Scientist: How does a small protein grip a surface that combines an exposed strand edge, greasy side chains and scattered polar groups? It has to pair with backbone and cover hydrocarbon without stranding hydrogen-bonding partners. Here that surface belongs to a GIY-YIG nuclease family protein from Aquificota.

The target sequence is: MPWVENKGLYILVLKLAKETTITIGKLGTFTFPPGTYCYVGQARAHLRQRLARHCRKNKPLRWHIDYLLPHVEMQAILLFPPNDTAECALAQQVAKKGGIPFPPRFGASDCRCPGHLIHFPAHHTHRILPTPTKSRNPLQVDSSIPKM

The starting minibinder, our first template, is: QEEFEPKRVIRLRFRNGGGEEEVEIFLFTDDDPRFDHEEFRRLLREARRRGLSALQAVLDYVLSIINR

Computed backbone of the complex, before any changes:
């Protein structure tokens, strides 16, 4: 399992409730539309420390994602086995599910892909689902299960 | 809410053609009724029958329930 091996590919599933203007380090200043954001990353080592750092509020700002995280709610983290060449491919696969890389080149300093942050509009229906019956509240929550 | 405290953890092992795939899902939202274990297992069995990767199936399901 990626958690125990302390290495892997990961996706942060993030919710932005309101349109927010954020300066992302030297990348630029952008107005982020509301909705779901998927951030694709990989840790070859210290995965648990990296994920704990993503959840921490008070920290030095080093990565593009660090500038966004204070404004969003963490909804989920998906962990996959490590793959040296798969991070960009995973970001493209996420975009194929109906998301848009935004802002351009977010988290992509070491590659040529459009970016590793993918935006889904607040009421976007996932492409592989049957035709939606009605608009749904995307933040309907029910029950949770005990801690890990 | 600033710490790594998931509400639910799901761990999966898939055998798919070239080997075993190991996937973990950490959920941080409270009281999310949208995650149905039986629906998810059914979707994974269907994905396996179609020769789809575990990654594709997990991504499709998680995005579908978060956008509901």
């Amino acid at each position: 399992m990626p958690w125990v091996e302390n290495k892997g590919l990961y996706i942060l599933v993030l919710k932005l409730a309101k349109e927010t203007t954020i300066t992302i380090g030297k990348l630029g200043t952008f107005t982020f539309p509301p909705g779901t954001y998927c951030y694709v990353g990989q840790a070859r080592a210290h995965l648990r420390q990296r994920l704990a750092r993503h959840c921490r509020k008070n920290k030095p700002l080093r990565w593009h994602i660090d500038y966004l995280l204070p404004h969003v709610e963490m909804q989920a983290i998906l962990l996959f086995p490590p793959n040296d060449t798969a991070e960009c491919a995973l970001a493209q696969q996420v975009a194929k599910k109906g998301g848009i890389p935004f802002p351009p080149r977010f988290g992509a300093s070491d590659c040529r892909c459009p970016g590793h942050l993918i935006h889904f509009p607040a009421h976007h229906t996932h492409r592989i689902l049957p035709t939606p019956t009605k608009s749904r509240n995307p933040l309907q929550v029910d029950s949770s299960i005990p801690k890990m | 809410q600033e710490e790594f405290e998931p509400k639910r953890v799901i761990r999966l092992r898939f055998r798919n053609g070239g080997g075993e795939e190991e996937v973990e899902i950490f959920l941080f939202t409270d009281d999310d009724p949208r995650f149905d274990h039986e629906e998810f297992r059914r979707l994974l069995r269907e994905a396996r029958r179609r020769g789809l990767s575990a990654l594709q199936a997990v991504l499709d399901y998680v995005l579908s329930i978060i956008n509901r």

Colleague: All structures and binding outcomes here are computed, not measured. The binder's second strand pairs with target Ile77 and Leu79, while its second helix lies against target Leu90, Val94 and Lys97.

Scientist: Does Phe28→Leu/Asn67→Arg loosen the binder's hold?

Colleague: Yes, the predicted hold is reduced. In the loop after the second strand, Leu28 keeps the backbone hydrogen bond to target Gln75 but loses the ring's contacts with Cys55 and Ala76. Near the binder's end, Arg67 gives up a hydrogen bond to target Thr36. Either loss could matter.

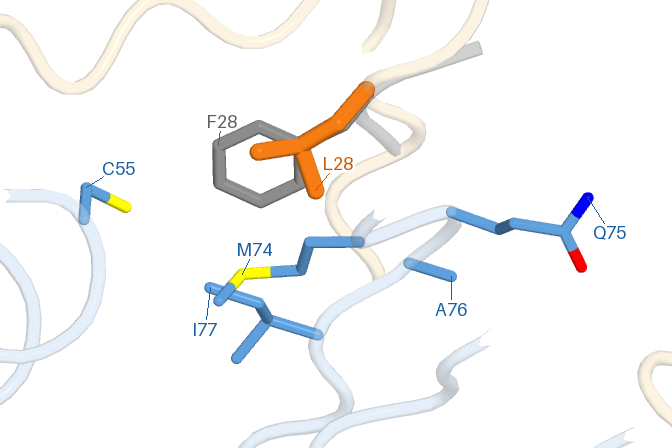
Phe28→Leu beside target Cys55, Met74, Gln75, Ala76 and Ile77, with the old side chain gray, the new one orange and target residues blue. Only one of the repeated predictions is pictured each time, with dashes for its possible hydrogen bonds; the text counts only contacts that most of the models share.

Scientist: Rate Asp32→Met: helps, hurts, or neutral?

Colleague: It hurts predicted binding, and the binder sits differently. Neither side chain at this loop position touches the target consistently, so the contacts offer no explanation.

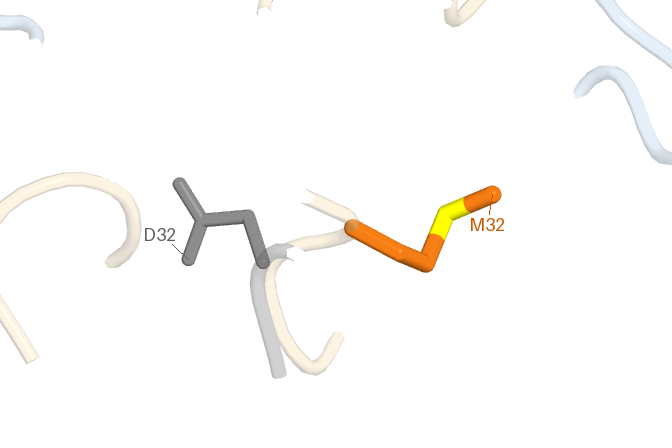
Asp32→Met, with the old binder overlaid on the new pose and no target residue close enough to draw.

Scientist: Is binding preserved in the Phe4→Met variant?

Colleague: No, it is predicted to fall sharply, and no reliable pose emerges. Phe4, in the binder's opening loop, nestles among target Trp3, Leu51, Ala52, Cys55 and Ile77. A flexible methionine may be a poor substitute for a flat, rigid ring there.

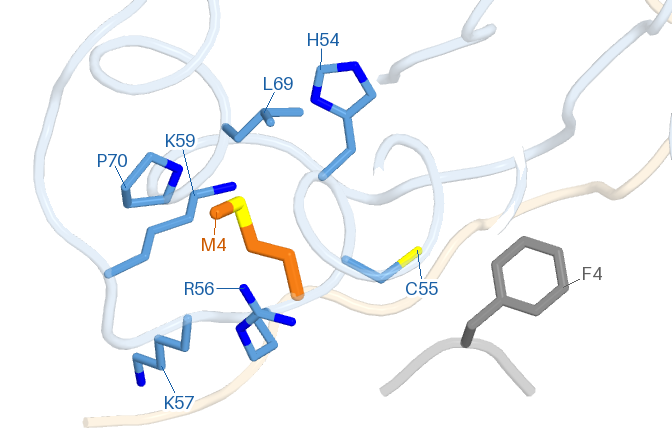
Phe4→Met overlaid on the earlier pose, with target His54, Cys55, Arg56 and Lys57 drawn.

Scientist: True or false: the Ile25→Met variant binds less tightly than the template.

Colleague: False; predicted binding is roughly equal. Both side chains reach from the second strand to target Leu78, which seems to accept either hydrophobic shape. The template keeps isoleucine.

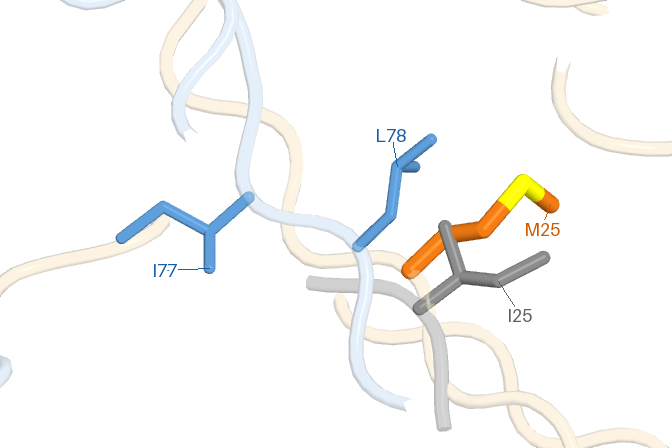
Ile25→Met beside target Ile77 and Leu78.

Scientist: Tell me whether Phe4→Trp/Thr29→Ser affects binding.

Colleague: It seems to: predicted binding weakens greatly. Trp4 loses target Trp3, and the smaller Ser29 in the loop loses target Gln75. The binder shifts, and its Arg11, Arg13 and Glu22 give up interactions with target Met1. New contacts elsewhere apparently don't compensate, and this pair cannot tell us which mutation is responsible.

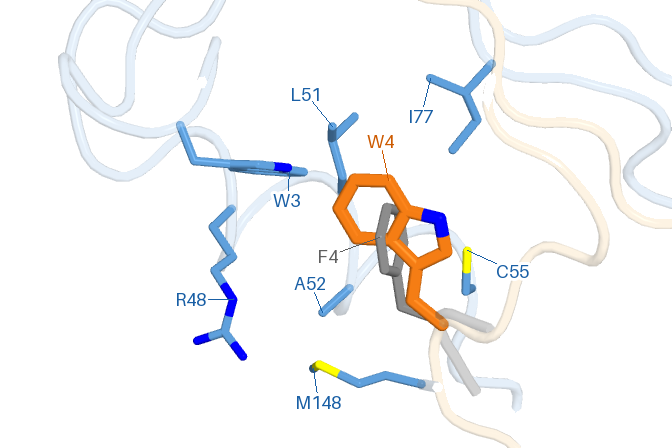
Phe4→Trp among target Trp3, Leu51, Ala52, Cys55 and Ile77.

Scientist: Does Asp60→Glu reduce the hold?

Colleague: No, the modelled hold is about the same. The longer acid on the second helix keeps the salt bridge to target Lys97 and trades Ile128 for Leu129. The pose shifts and binder Gln56 and Leu59 lose interactions with Lys97, so keeping the charge pair may matter more than its exact geometry. Asp60 stays.

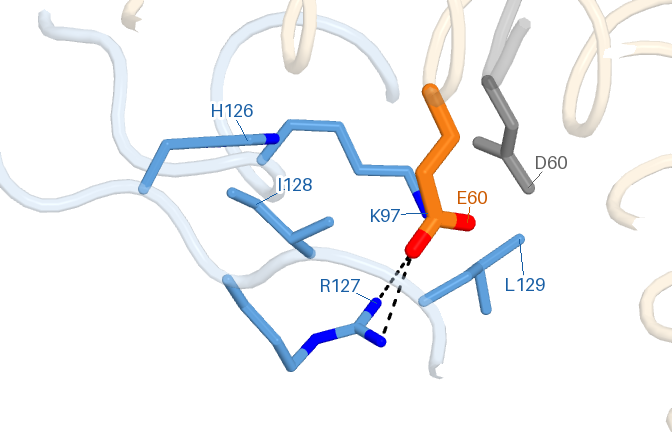
Asp60→Glu near target Lys97, Ile128 and Leu129.

Scientist: How would you rate Leu55→Asn/Val58→Ala?

Colleague: It helps predicted binding and becomes the template. Both positions are on the second helix. Asn55 keeps target Phe80 but lets go of Leu90, while Ala58 grazes target Leu78, where valine had no steady contact. The binder shifts, bringing its Phe26 against target Ile77, its Gln56 against Gln93 and its Leu59 against Ile11, though its Val23 leaves Phe80. Trimming bulk may let the helix settle better, but neither mutation can be credited alone.

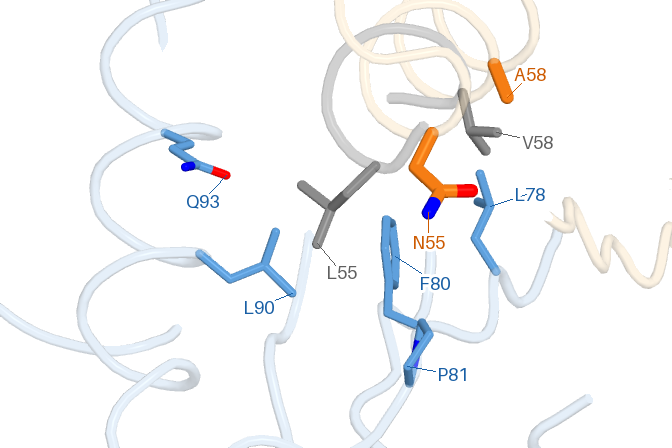
Leu55→Asn/Val58→Ala near target Leu78, Phe80, Leu90 and Gln93.

Scientist: Does binding survive Leu59→Phe?

Colleague: It is preserved and improved in the prediction, so this mutation joins the template. Leucine on the second helix already touches target Ile11, Leu78 and Lys97; phenylalanine keeps those and adds Cys38 and Val94. The larger ring probably fills this hydrophobic hollow more completely. Binder Asn67 also gains a hydrogen bond to the backbone of target Pro121.

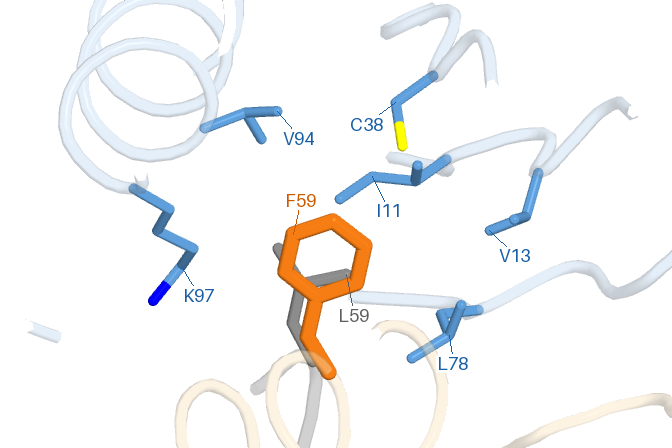
Leu59→Phe among target Ile11, Val13, Cys38, Leu78, Val94 and Lys97.

Scientist: True or false: Phe4→Trp by itself binds less tightly than this template.

Colleague: True, it is predicted to bind far less tightly. Tryptophan retains target Trp3, Leu51, Ala52 and Cys55 and even adds Ile77, so lost contacts cannot explain it. Perhaps the larger ring fits awkwardly: touching more of the target need not mean fitting it better.

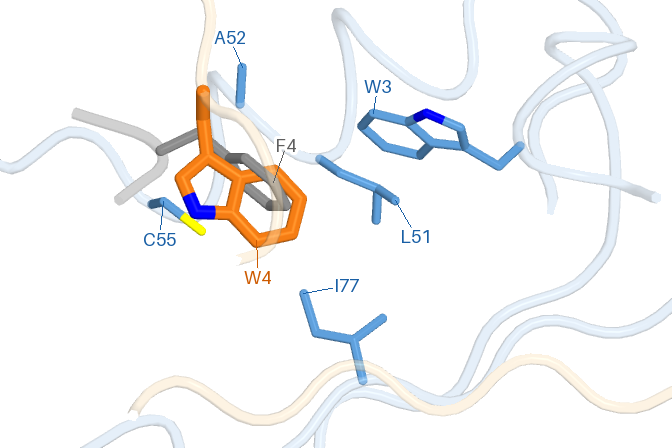
Phe4→Trp beside target Trp3, Leu51, Ala52, Cys55 and Ile77.

Scientist: Does Asp32→Met/Asn67→Arg affect binding?

Colleague: It appears to: computed binding weakens. Met32 only brushes target Gln75. Arg67 keeps the backbone bond to target Pro121 and reaches Phe120 and His123, but forfeits asparagine's hydrogen bonds to Thr36 and His126. The shifted pose also puts binder Arg50 near target Lys97, where the like charges may repel.

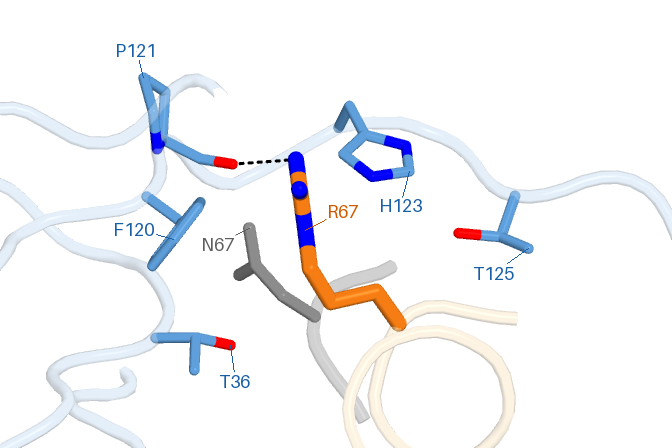
Asn67→Arg near target Thr36, Phe120, Pro121 and His123, with the old binder overlaid on the new pose.

Scientist: Does Glu2→Asn/Phe4→Trp weaken the grip?

Colleague: Yes, the predicted grip is much reduced. Position 2, previously free of steady contacts, now just grazes target Met148. Trp4 trades target Ala52 for Ile77 and Met148, while binder Leu43 and Ser64 lose target Ile128. Tryptophan alone is costly enough that the asparagine need not be at fault.

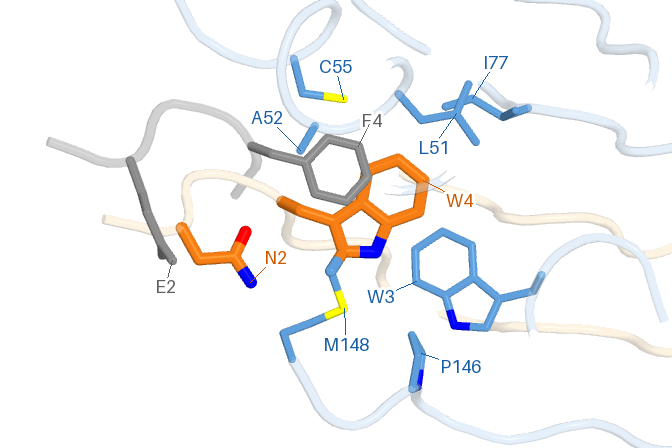
Glu2→Asn/Phe4→Trp near target Trp3, Leu51, Cys55, Ile77 and Met148.

Scientist: Helps, hurts, or neutral: Phe4→Trp/Asp32→Met?

Colleague: It hurts in the model. Trp4 again exchanges target Ala52 for Ile77 and Met148, and Met32 finds no lasting partner. The binder shifts and loses its hold on target Ile128. The drop is smaller than with tryptophan alone, for no reason the contacts reveal.

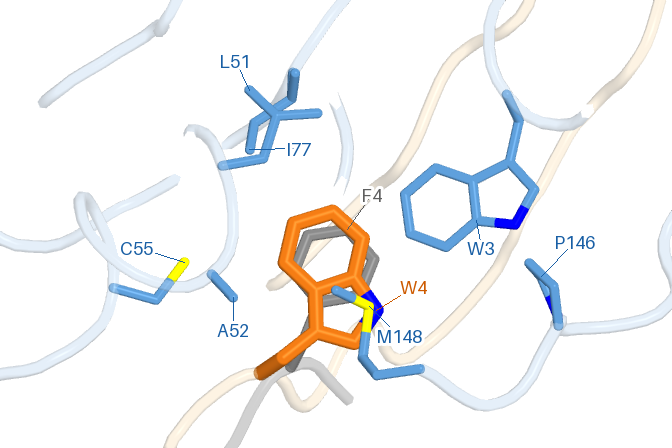
Phe4→Trp near target Trp3, Leu51, Cys55 and Met148, with the old binder overlaid on the new pose.

Scientist: Is binding maintained with Phe4→Lys/Asn67→His?

Colleague: No, a large reduction is predicted. Lys4 merely skims target Cys55 and Glu73, giving up the ring's hydrophobic packing. His67 keeps the hydrogen bond to target Thr36 but swaps those to His126 and Pro121 for one to the His124 backbone. I suspect the lysine, since a charge suits that greasy patch poorly, though histidine may contribute.

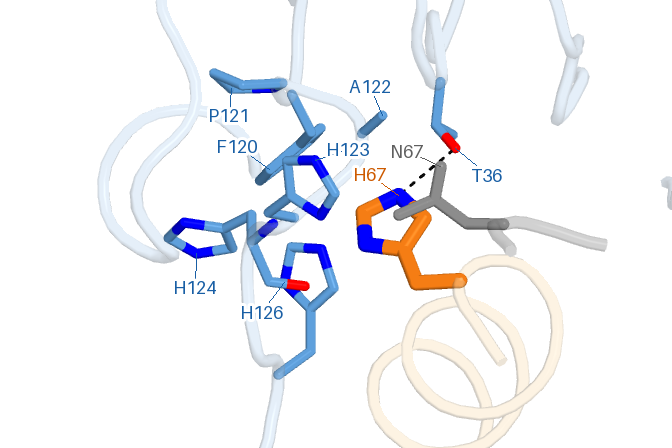
Asn67→His near target Thr36, Phe120, Pro121, His124 and His126.

Scientist: True or false: Val23→Ile/Tyr61→Phe binds less tightly than the template.

Colleague: True, and by a wide predicted margin. On the second strand, Val23 only grazes target Met1, whereas Ile23 rests against Phe80. On the second helix, Phe61 loses tyrosine's faint contact with target Ile128. The pose shifts, but these modest contact changes don't account for so large a drop.

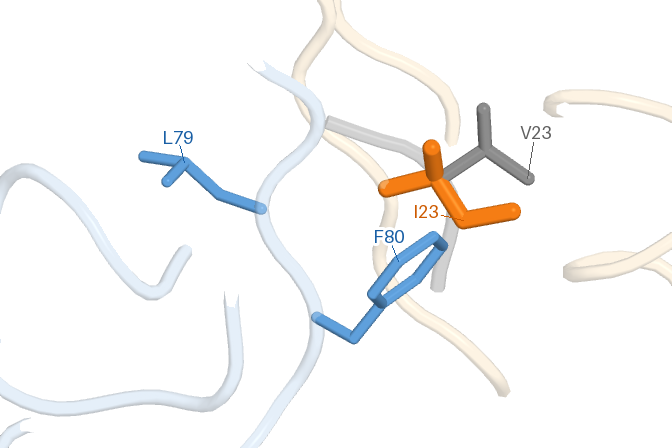
Val23→Ile beside target Leu79 and Phe80, with the old binder overlaid on the new pose.

Scientist: Tell me whether Arg13→Tyr/Thr29→Val changes binding.

Colleague: It seems to: modelled binding weakens severely. Position 13, on the first strand, trades a glancing contact with target Met1 for one with Asp142. Val29 still touches target Gln75, while binder Glu24 loses its packing against target Trp3. The lost charge or hydroxyl might matter, but the cause is unclear.

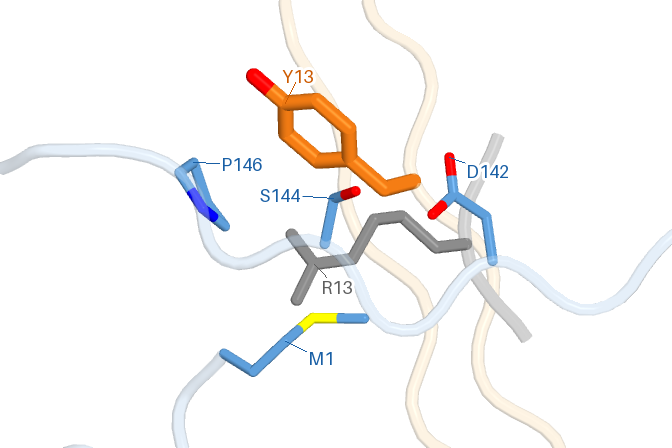
Arg13→Tyr near target Met1, Asp142, Ser144 and Pro146.

Scientist: Does Asn67→Arg alone reduce the hold?

Colleague: Yes, the computed hold is weaker. Arginine lies against target Thr36 and Phe120 and bonds to the backbone of Pro121 and His124, but loses the hydrogen bonds to Thr36 and His126. Binder Leu63 also leaves His126, and binder Leu43 and Ser64 leave target Ile128. A compact amide seems better matched to this polar corner than a long cation.

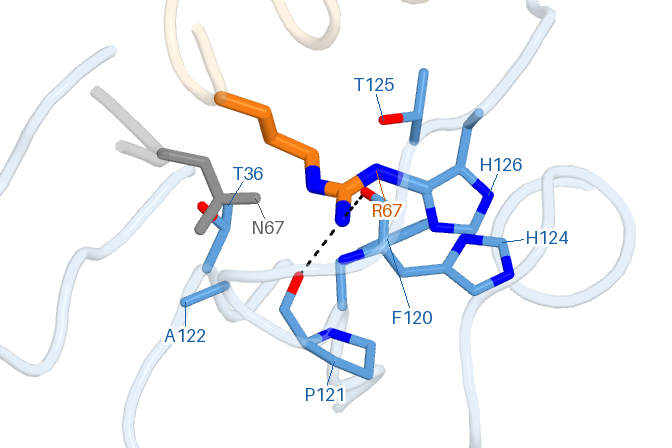
Asn67→Arg near target Thr36, Phe120, Pro121, His124 and His126.

Scientist: What is your rating for Ile25→Val?

Colleague: Neutral, by prediction. The shorter side chain still meets target Leu78, although binder Ser64 loses target Ile128. As with methionine, modest hydrophobic contact seems sufficient, and the template is unchanged.

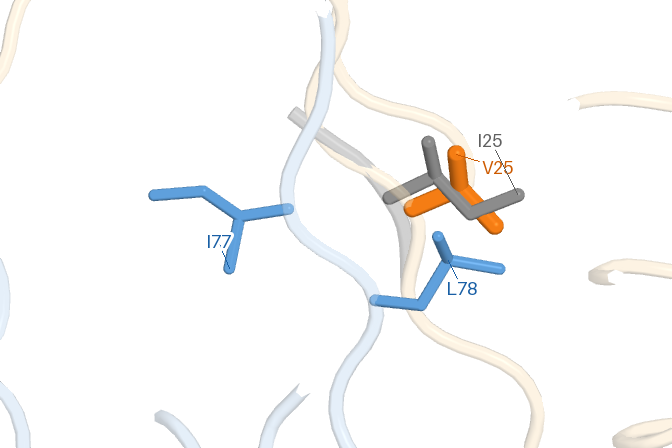
Ile25→Val beside target Ile77 and Leu78.

Scientist: Is binding preserved with Phe26→Leu?

Colleague: No, it is predicted to drop steeply. On the second strand, leucine still touches target Trp3, Ile77 and Leu79 and keeps the backbone bond to Ile77. Yet binder Phe28 and Thr29 both lose target Gln75, including Phe28's backbone bond, while binder Arg34 bonds to it instead. The ring may help position the loop that follows.

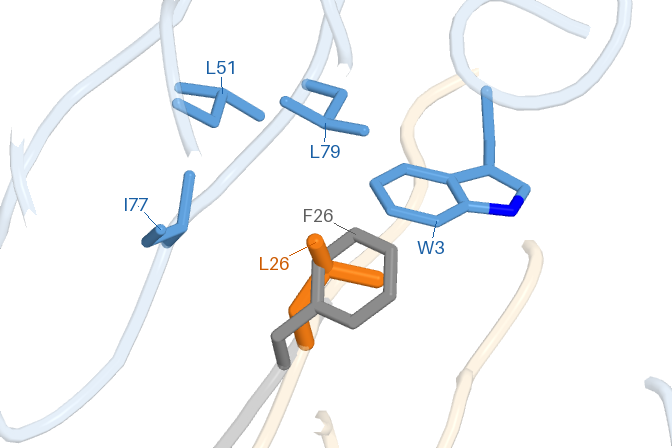
Phe26→Leu among target Trp3, Leu51, Ile77 and Leu79.

Scientist: Which design comes out best overall?

Colleague: The one carrying Leu55→Asn/Val58→Ala/Leu59→Phe. It has a confidently modelled interface and is predicted to bind far better than the starting design.

Its sequence is: QEEFEPKRVIRLRFRNGGGEEEVEIFLFTDDDPRFDHEEFRRLLREARRRGLSANQAAFDYVLSIINR

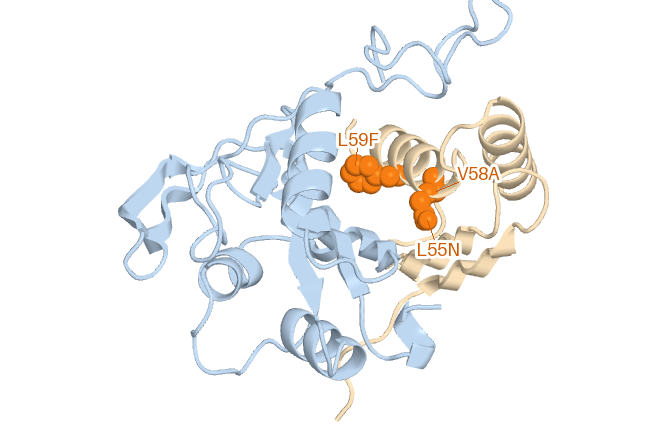
The final complex, with the target pale blue, the binder pale orange and side chains that differ from the start as orange spheres.

Scientist: So what does this target want from a binder?

Colleague: The predictions favor backbone pairing from binder Glu24, Phe26 and Phe28 to target Leu79, Ile77 and Gln75, supported by well-fitted rings. They favor phenylalanine at binder position 4 against target Trp3, Leu51, Ala52 and Cys55, at 26 over Ile77 and Leu79, and at 59 in the hollow around Ile11, Cys38 and Val94. Phe28 looks worth keeping too, although it is never mutated alone.

Among the binder's other positions, they favor Asn55 and Ala58 as a pair, an acid at 60 facing target Lys97, and asparagine at 67 for hydrogen bonds to target Thr36, Pro121 and His126. Position 25 accepts isoleucine, methionine or valine.

They argue against tryptophan, methionine and probably lysine at 4, leucine at 26, methionine at 32 and arginine at 67, and against the pairs Val23→Ile/Tyr61→Phe and Arg13→Tyr/Thr29→Val. Extra bulk is favored only where the target appears to have room for it.